# Reading a nanobody interface on a PucR helix-turn-helix protein

A proline, set in a loop just past an arginine-rich helix, marks this site on the target, a PucR C-terminal helix-turn-helix domain-containing protein from Mycobacteriales. All structures and outcomes here come from computation, not from laboratory measurement.

Target: MLDTLGPLASDTANDARLRETLRVFLQAGSSYTAAAEKLLLHPNSVRYRVNRAIERRARPIGEDRLEVELALLACKHFQQAVLQAG

Starting nanobody (VHH): QVQLQESGGGLVQAGGSLRLSCAASGTILSGYIMGWYRQAPGKQREWVAGISGSGITNYADFVKGRFTISRDNAKNTVFLQMNSLKPEDTAVYYCNRYSVELLKLLDPWGKGTQVTVSS

Predicted structure:
């Protein structure tokens, strides 16, 4: 389950920020503008964080998109129980 | 014209090792997330391992601890070191590059390199 996110599952404030940005972006249909409105960020900031999240994971989001969205949701609701120690 | 060429496959006995190479021309690989994929007869192509431009790596569960992805940016080449090979690893192996800017794989699949692991 946590292996879906790879290095992005780390228990750091920066990776938590990247995970939340990626989660909202994917839920918004991969729309930087829609995610930016929900996160109260500029679309360029969302783009930067999404790029960083995907690079941090070192794996494309493709056929595993559903697994990725579920893992990000689990991190949001069960942080200490599912995150890897940093 | 971008070209990715896989090499290094072959026939090995179970427990053996192989090192695959993915060499590129027409692009600089360091700007992309590079990945290895494999496809066995009658199965869908599956992701095996990835490496970011900064060197962060990730692996599919079925290869963790046995395979190592690496890159040599000076040679514009990505490698897959495969140790402790099993008959289940028999497949054609492919590389591809992923653009975070475009959120997609950029290249048509090449011919790949055949890996055959005998029991």

Numbering is sequential along each chain, not by an antibody scheme. Each step makes substitutions in the incumbent, the best binder so far.

## Step 1

What follows from G50K in CDR2 and L105V in CDR3?

Result: The pair is predicted to be strongly deleterious. Binder Gly50 and Leu105 only graze target Ala58 and Pro60, respectively, and the variant cannot be placed reliably. Lysine may not fit where glycine sits.

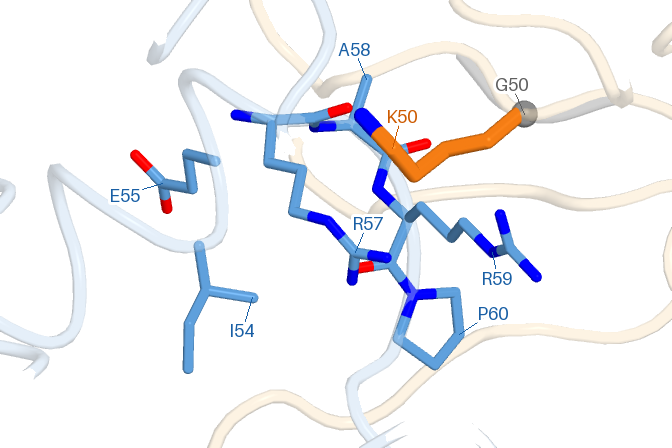
G50K overlaid on the earlier pose near target Ala58 and Arg59, with the old side chain gray, the new orange and target residues blue. These views use one predicted model apiece and draw its polar contacts as dashes; the text follows the consensus of the predictions, so the two can differ.

## Step 2

How do I56W and N58F in CDR2 fare with V100S in CDR3?

Result: A much weaker binder is expected, with no dependable pose. Binder Ile56 and Asn58 originally rest against target Pro7, and Val100 against the helix. Phenylalanine cannot reproduce asparagine's side-chain hydrogen bonding, which may cost the link to the target Arg57 backbone.

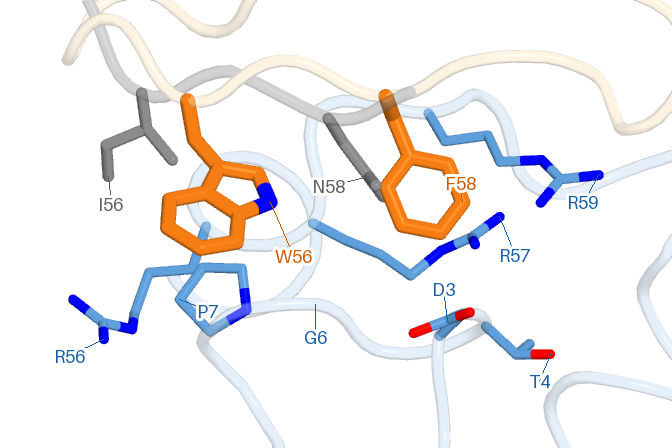
N58F and I56W beside target Pro7, Arg56 and Arg57.

## Step 3

What do I33F in CDR1 and L105M do?

Result: They are predicted to weaken binding greatly. Binder residue 33 trades target Glu55 for Arg59 and Pro60, and the methionine also reaches that proline. CDR2, however, loses its packing against target Pro7, perhaps outweighing these gains.

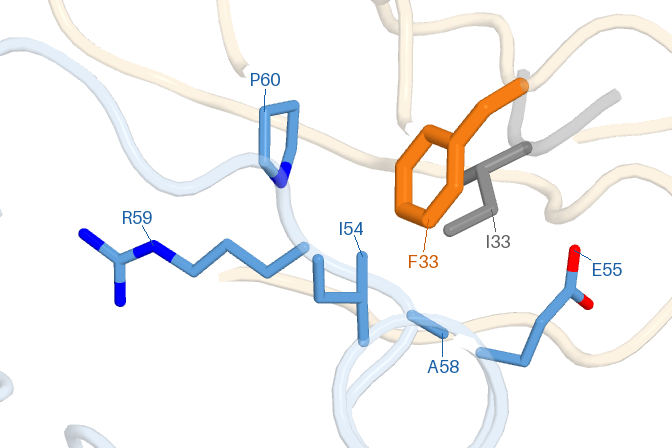
I33F among target Ile54, Ala58 and Pro60.

## Step 4

What happens with S52R in CDR2 and V100L?

Result: The combination is computed to be highly unfavorable. Binder Ser52 lightly brushes target Glu55 and Ala58, while the valine lies against target Asn51, Ile54 and Glu55. No trustworthy pose emerges, so crowding by the larger replacements is only a guess.

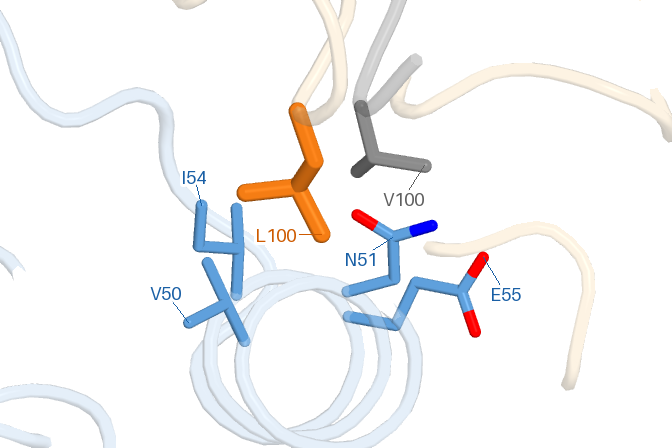
V100L overlaid on the earlier pose near target Asn51 and Ile54.

## Step 5

How does the binder respond to N58Q and V100N?

Result: Predicted binding weakens sharply. Binder Gln58, one carbon longer, loses the hydrogen bond to the target Arg57 backbone. Polar binder Asn100 keeps only target Ile54, suggesting a poorer match to the helix surface.

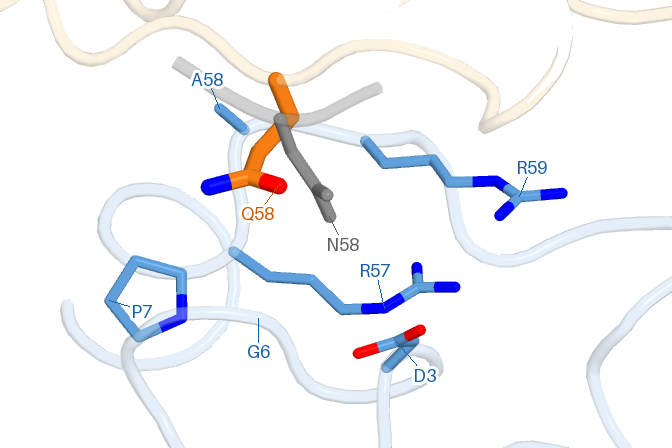
N58Q near target Pro7, Arg57 and Ala58.

## Step 6

What comes of Y98F, V100Y and L103M, all in CDR3?

Result: The trio is predicted to be very deleterious. All three new side chains meet target Ile54, but binder residue 103 leaves target Phe25, and binder Glu101 loses its hydrogen bond to target Asn51. The added hydrophobic packing apparently does not compensate.

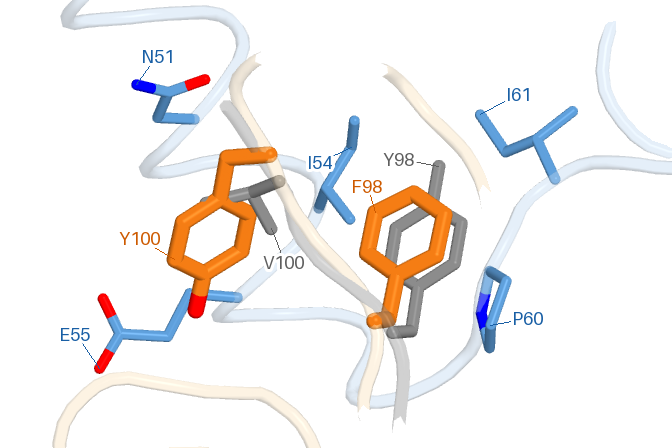
V100Y and Y98F beside target Asn51, Ile54 and Pro60.

## Step 7

What is the effect of I33L and L103R?

Result: This pair is predicted to be beneficial and becomes the incumbent. Binder Leu33 shifts from the helix toward target Arg59 and Pro60. Binder Arg103 retains target Phe25, adds Ile54 and hydrogen-bonds to Tyr32, plausibly because arginine combines a hydrocarbon stem with a polar tip. Either substitution could be responsible.

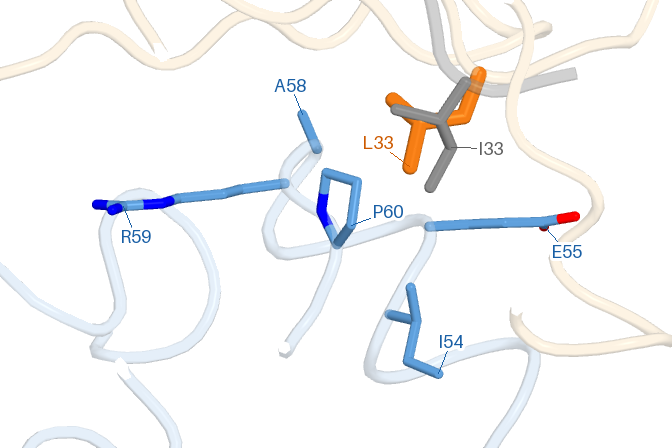
I33L near target Ala58, Arg59 and Pro60.

## Step 8

How do L33R, Y98F and R103S compare?

Result: They are computed to be strongly unfavorable. The pose shifts, with binder Arg33 forming a salt bridge to target Glu55 and binder Phe98 covering the loop. Short binder Ser103 loses all steady contact, a loss the new bridge may not repay.

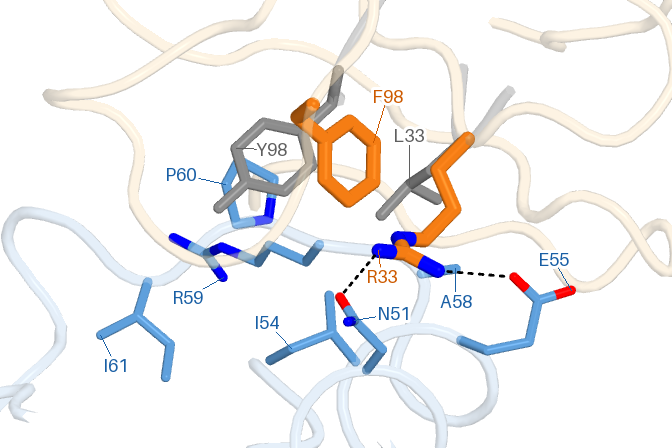
L33R and Y98F among target Asn51, Glu55 and Pro60.

## Step 9

What about L33E, Y98R and E101Q?

Result: The variant is expected to bind far more weakly and has no reliable pose. Charges replace two side chains lying against target Pro60, and neutral glutamine cannot keep binder Glu101's salt bridge to target Arg47. Both may matter.

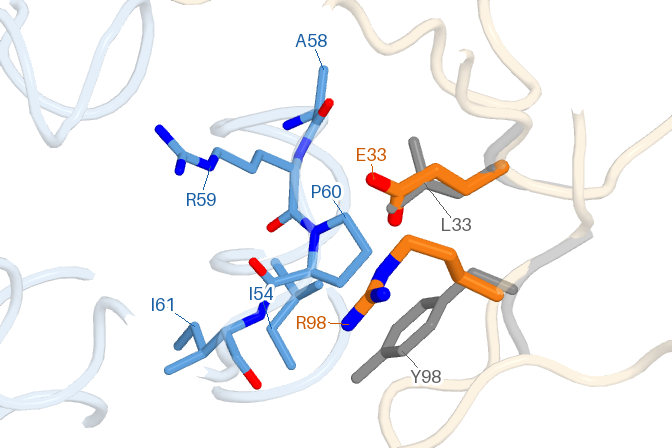
L33E and Y98R overlaid on the earlier pose near target Pro60.

## Step 10

Where do L33F and N58E lead?

Result: A large loss of binding is predicted, and placement is uncertain. The original leucine and asparagine both adjoin target Ala58, where extra bulk or charge may fit poorly.

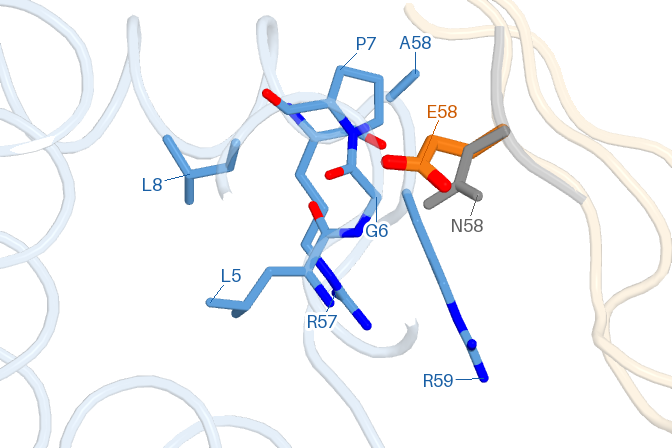
N58E overlaid on the earlier pose near target Pro7 and Arg57.

## Step 11

What do G50F and N58Q produce?

Result: They are predicted to be severely deleterious. Both positions leave target Ala58 as the nanobody docks differently, with binder Phe50 on target Leu70 and binder Gln58 hydrogen-bonded to target His77. The original pose may lack room for the ring.

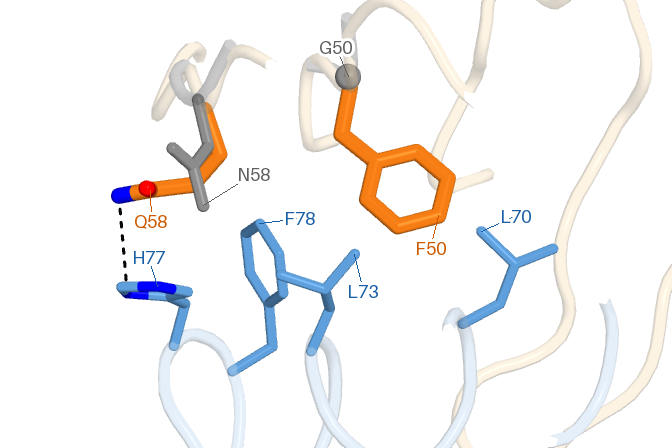
N58Q and G50F near target Leu70 and His77, with the earlier binder overlaid on the variant's pose.

## Step 12

How do I51F and S52D in CDR2 fare?

Result: Much weaker binding is expected. Both original residues only skim target Ala58, and the variant yields no credible pose, so contacts leave this unexplained.

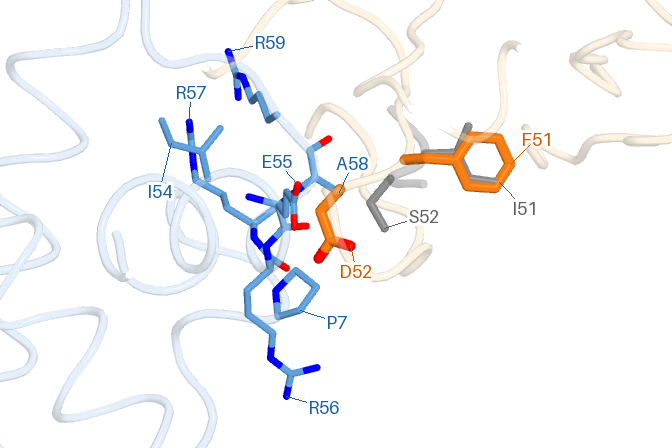
S52D and I51F overlaid on the earlier pose near target Glu55 and Ala58.

## Step 13

What follows from Y98R and R103K?

Result: The pair is computed to be very unfavorable. Binder Arg98 still meets target Pro60, but the lysine abandons target Phe25, Tyr32 and Ile54 for the Ser30 backbone. Binder Val100 also loses helix packing. Positive charge alone seems insufficient at position 103.

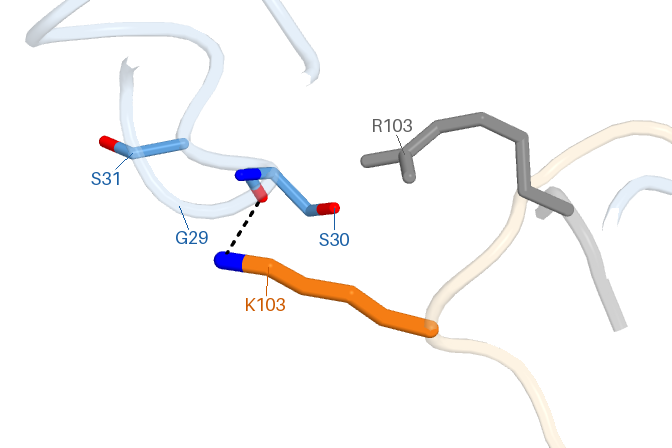
R103K near target Ser30, with the earlier binder overlaid on the variant's pose.

## Step 14

What happens with S52I and I56K?

Result: These are predicted to weaken binding greatly. Binder Ile52 settles against target Glu55, but binder Lys56 gives up the isoleucine's packing and lies near target Arg56, where like charges probably repel.

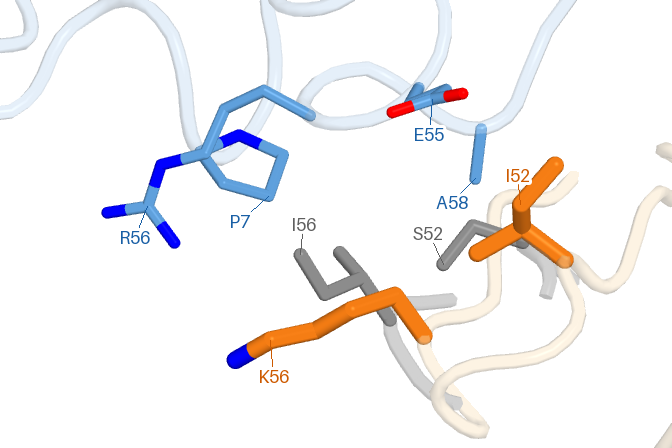
I56K and S52I beside target Pro7, Glu55 and Arg56.

## Step 15

What do L29S in CDR1, S54R in CDR2 and V100I do?

Result: This variant is expected to be a stronger binder and becomes the incumbent. Binder Ile100 keeps valine's partners with a larger hydrophobic surface. Binder Arg54 gains packing against target Glu55, despite the like charge of target Arg52 nearby. Binder residue 29 makes no lasting contact before or after. No substitution's contribution is isolated.

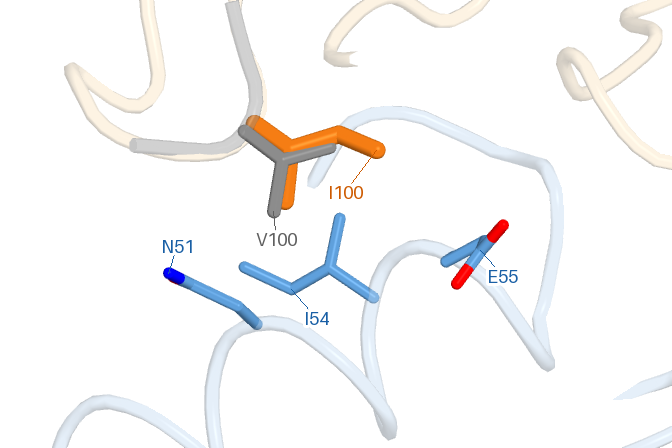
V100I against target Asn51, Ile54 and Glu55.

## Step 16

How do I56T and, in CDR3, L106I compare?

Result: They are predicted to be neutral, so the incumbent stays. Binder Thr56 keeps target Pro7 and Ala58 but loses Arg56, apparently at little cost. Binder residue 106 has no stable contact either way.

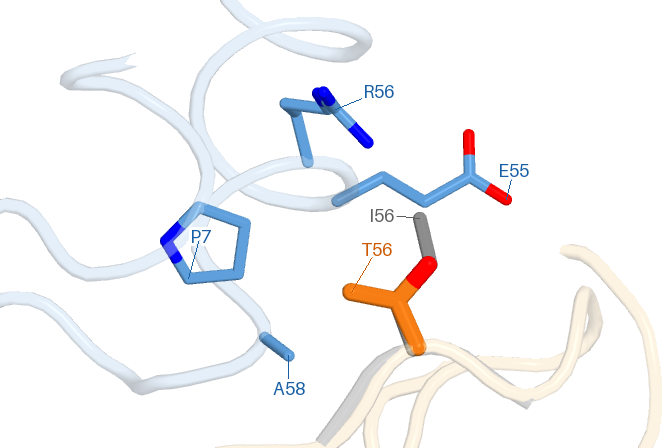
I56T near target Pro7, Arg56 and Ala58.

## Step 17

What comes of I100V and R103T?

Result: The predicted effect is strongly deleterious. Binder Val100 keeps the same partners, whereas binder Thr103 retains target Phe25 but loses Ile54 and Tyr32. Valine serves in earlier incumbents, so suspicion falls on threonine's short reach, without proof.

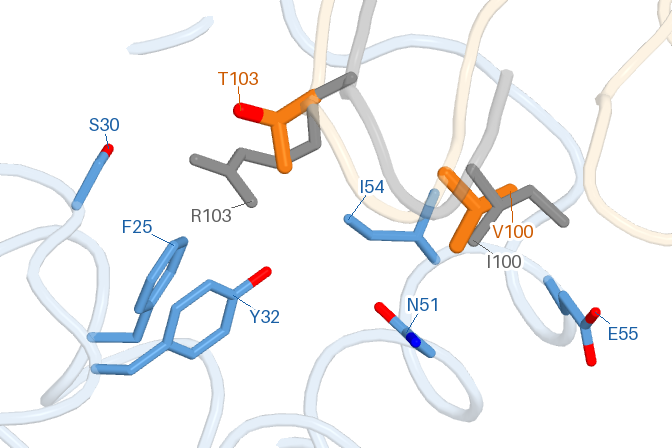
I100V and R103T near target Phe25, Tyr32 and Ile54.

## Step 18

What about R54P, Y98W and E101D?

Result: Computed binding is about unchanged, and the incumbent remains. Binder Pro54 keeps target Glu55 while shedding the positive charge, and binder Trp98 adds target Ile54. The shorter acid preserves the bonds to target Arg47 and Asn51.

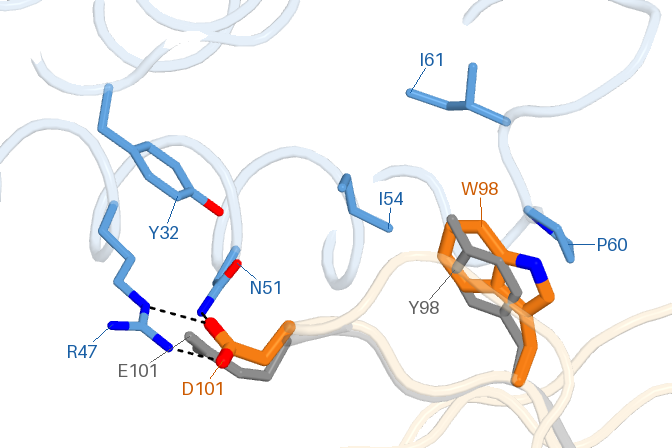
E101D and Y98W near target Arg47, Asn51 and Pro60.

## Step 19

What is the effect of I56N with E101D?

Result: The pair is predicted to strengthen binding and is kept. Binder Asn56 still lies against target Pro7 and Arg56, and adds hydrogen bonds to target Glu55 and Arg56. Binder Ser52 and Asn58 gain hydrogen bonds to target Glu55 and the Thr4 backbone, respectively. Since binder Asp101 keeps glutamate's contacts, this polar network is a plausible explanation, though untested alone.

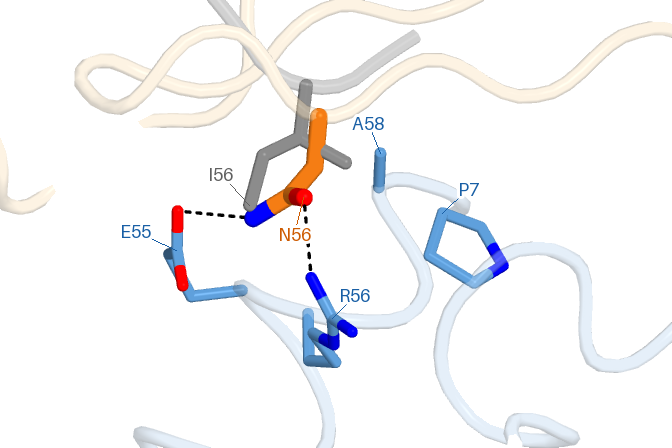
I56N beside target Pro7, Glu55 and Arg56.

## What this target wants

The best design comes from step 19. It carries L29S, I33L, S54R, I56N, V100I, E101D and L103R, and is predicted to bind far more strongly than the start.

Final design: QVQLQESGGGLVQAGGSLRLSCAASGTISSGYLMGWYRQAPGKQREWVAGISGRGNTNYADFVKGRFTISRDNAKNTVFLQMNSLKPEDTAVYYCNRYSIDLRKLLDPWGKGTQVTVSS

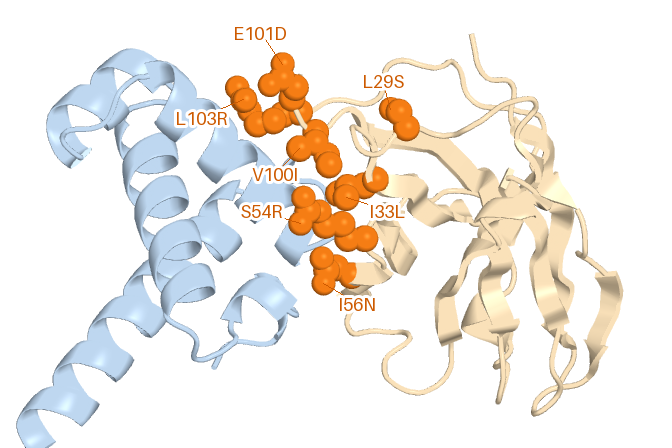
The final complex, with the target pale blue, the binder pale orange and side chains that differ from the start as orange spheres.

In CDR3, the predictions favor an aromatic residue at 98 against target Pro60, isoleucine or valine at 100 against the helix, and either acid at 101 facing target Arg47 and Asn51. At 103 they favor arginine, which spans target Phe25, Ile54 and Tyr32.

Along the target's Ala58 to Pro60 loop, they favor packing by binder Leu33 and framework Trp47. In CDR2, they favor compact hydrogen-bonding side chains: Ser52, Asn56 and Asn58.

Because substitutions come in groups, the warnings are inferences: avoid bulk at binder positions 50 and 52, phenylalanine or charge at 33, positive charge at 56 or 98, and replacement of binder Asn58 or Arg103, even by close chemical relatives.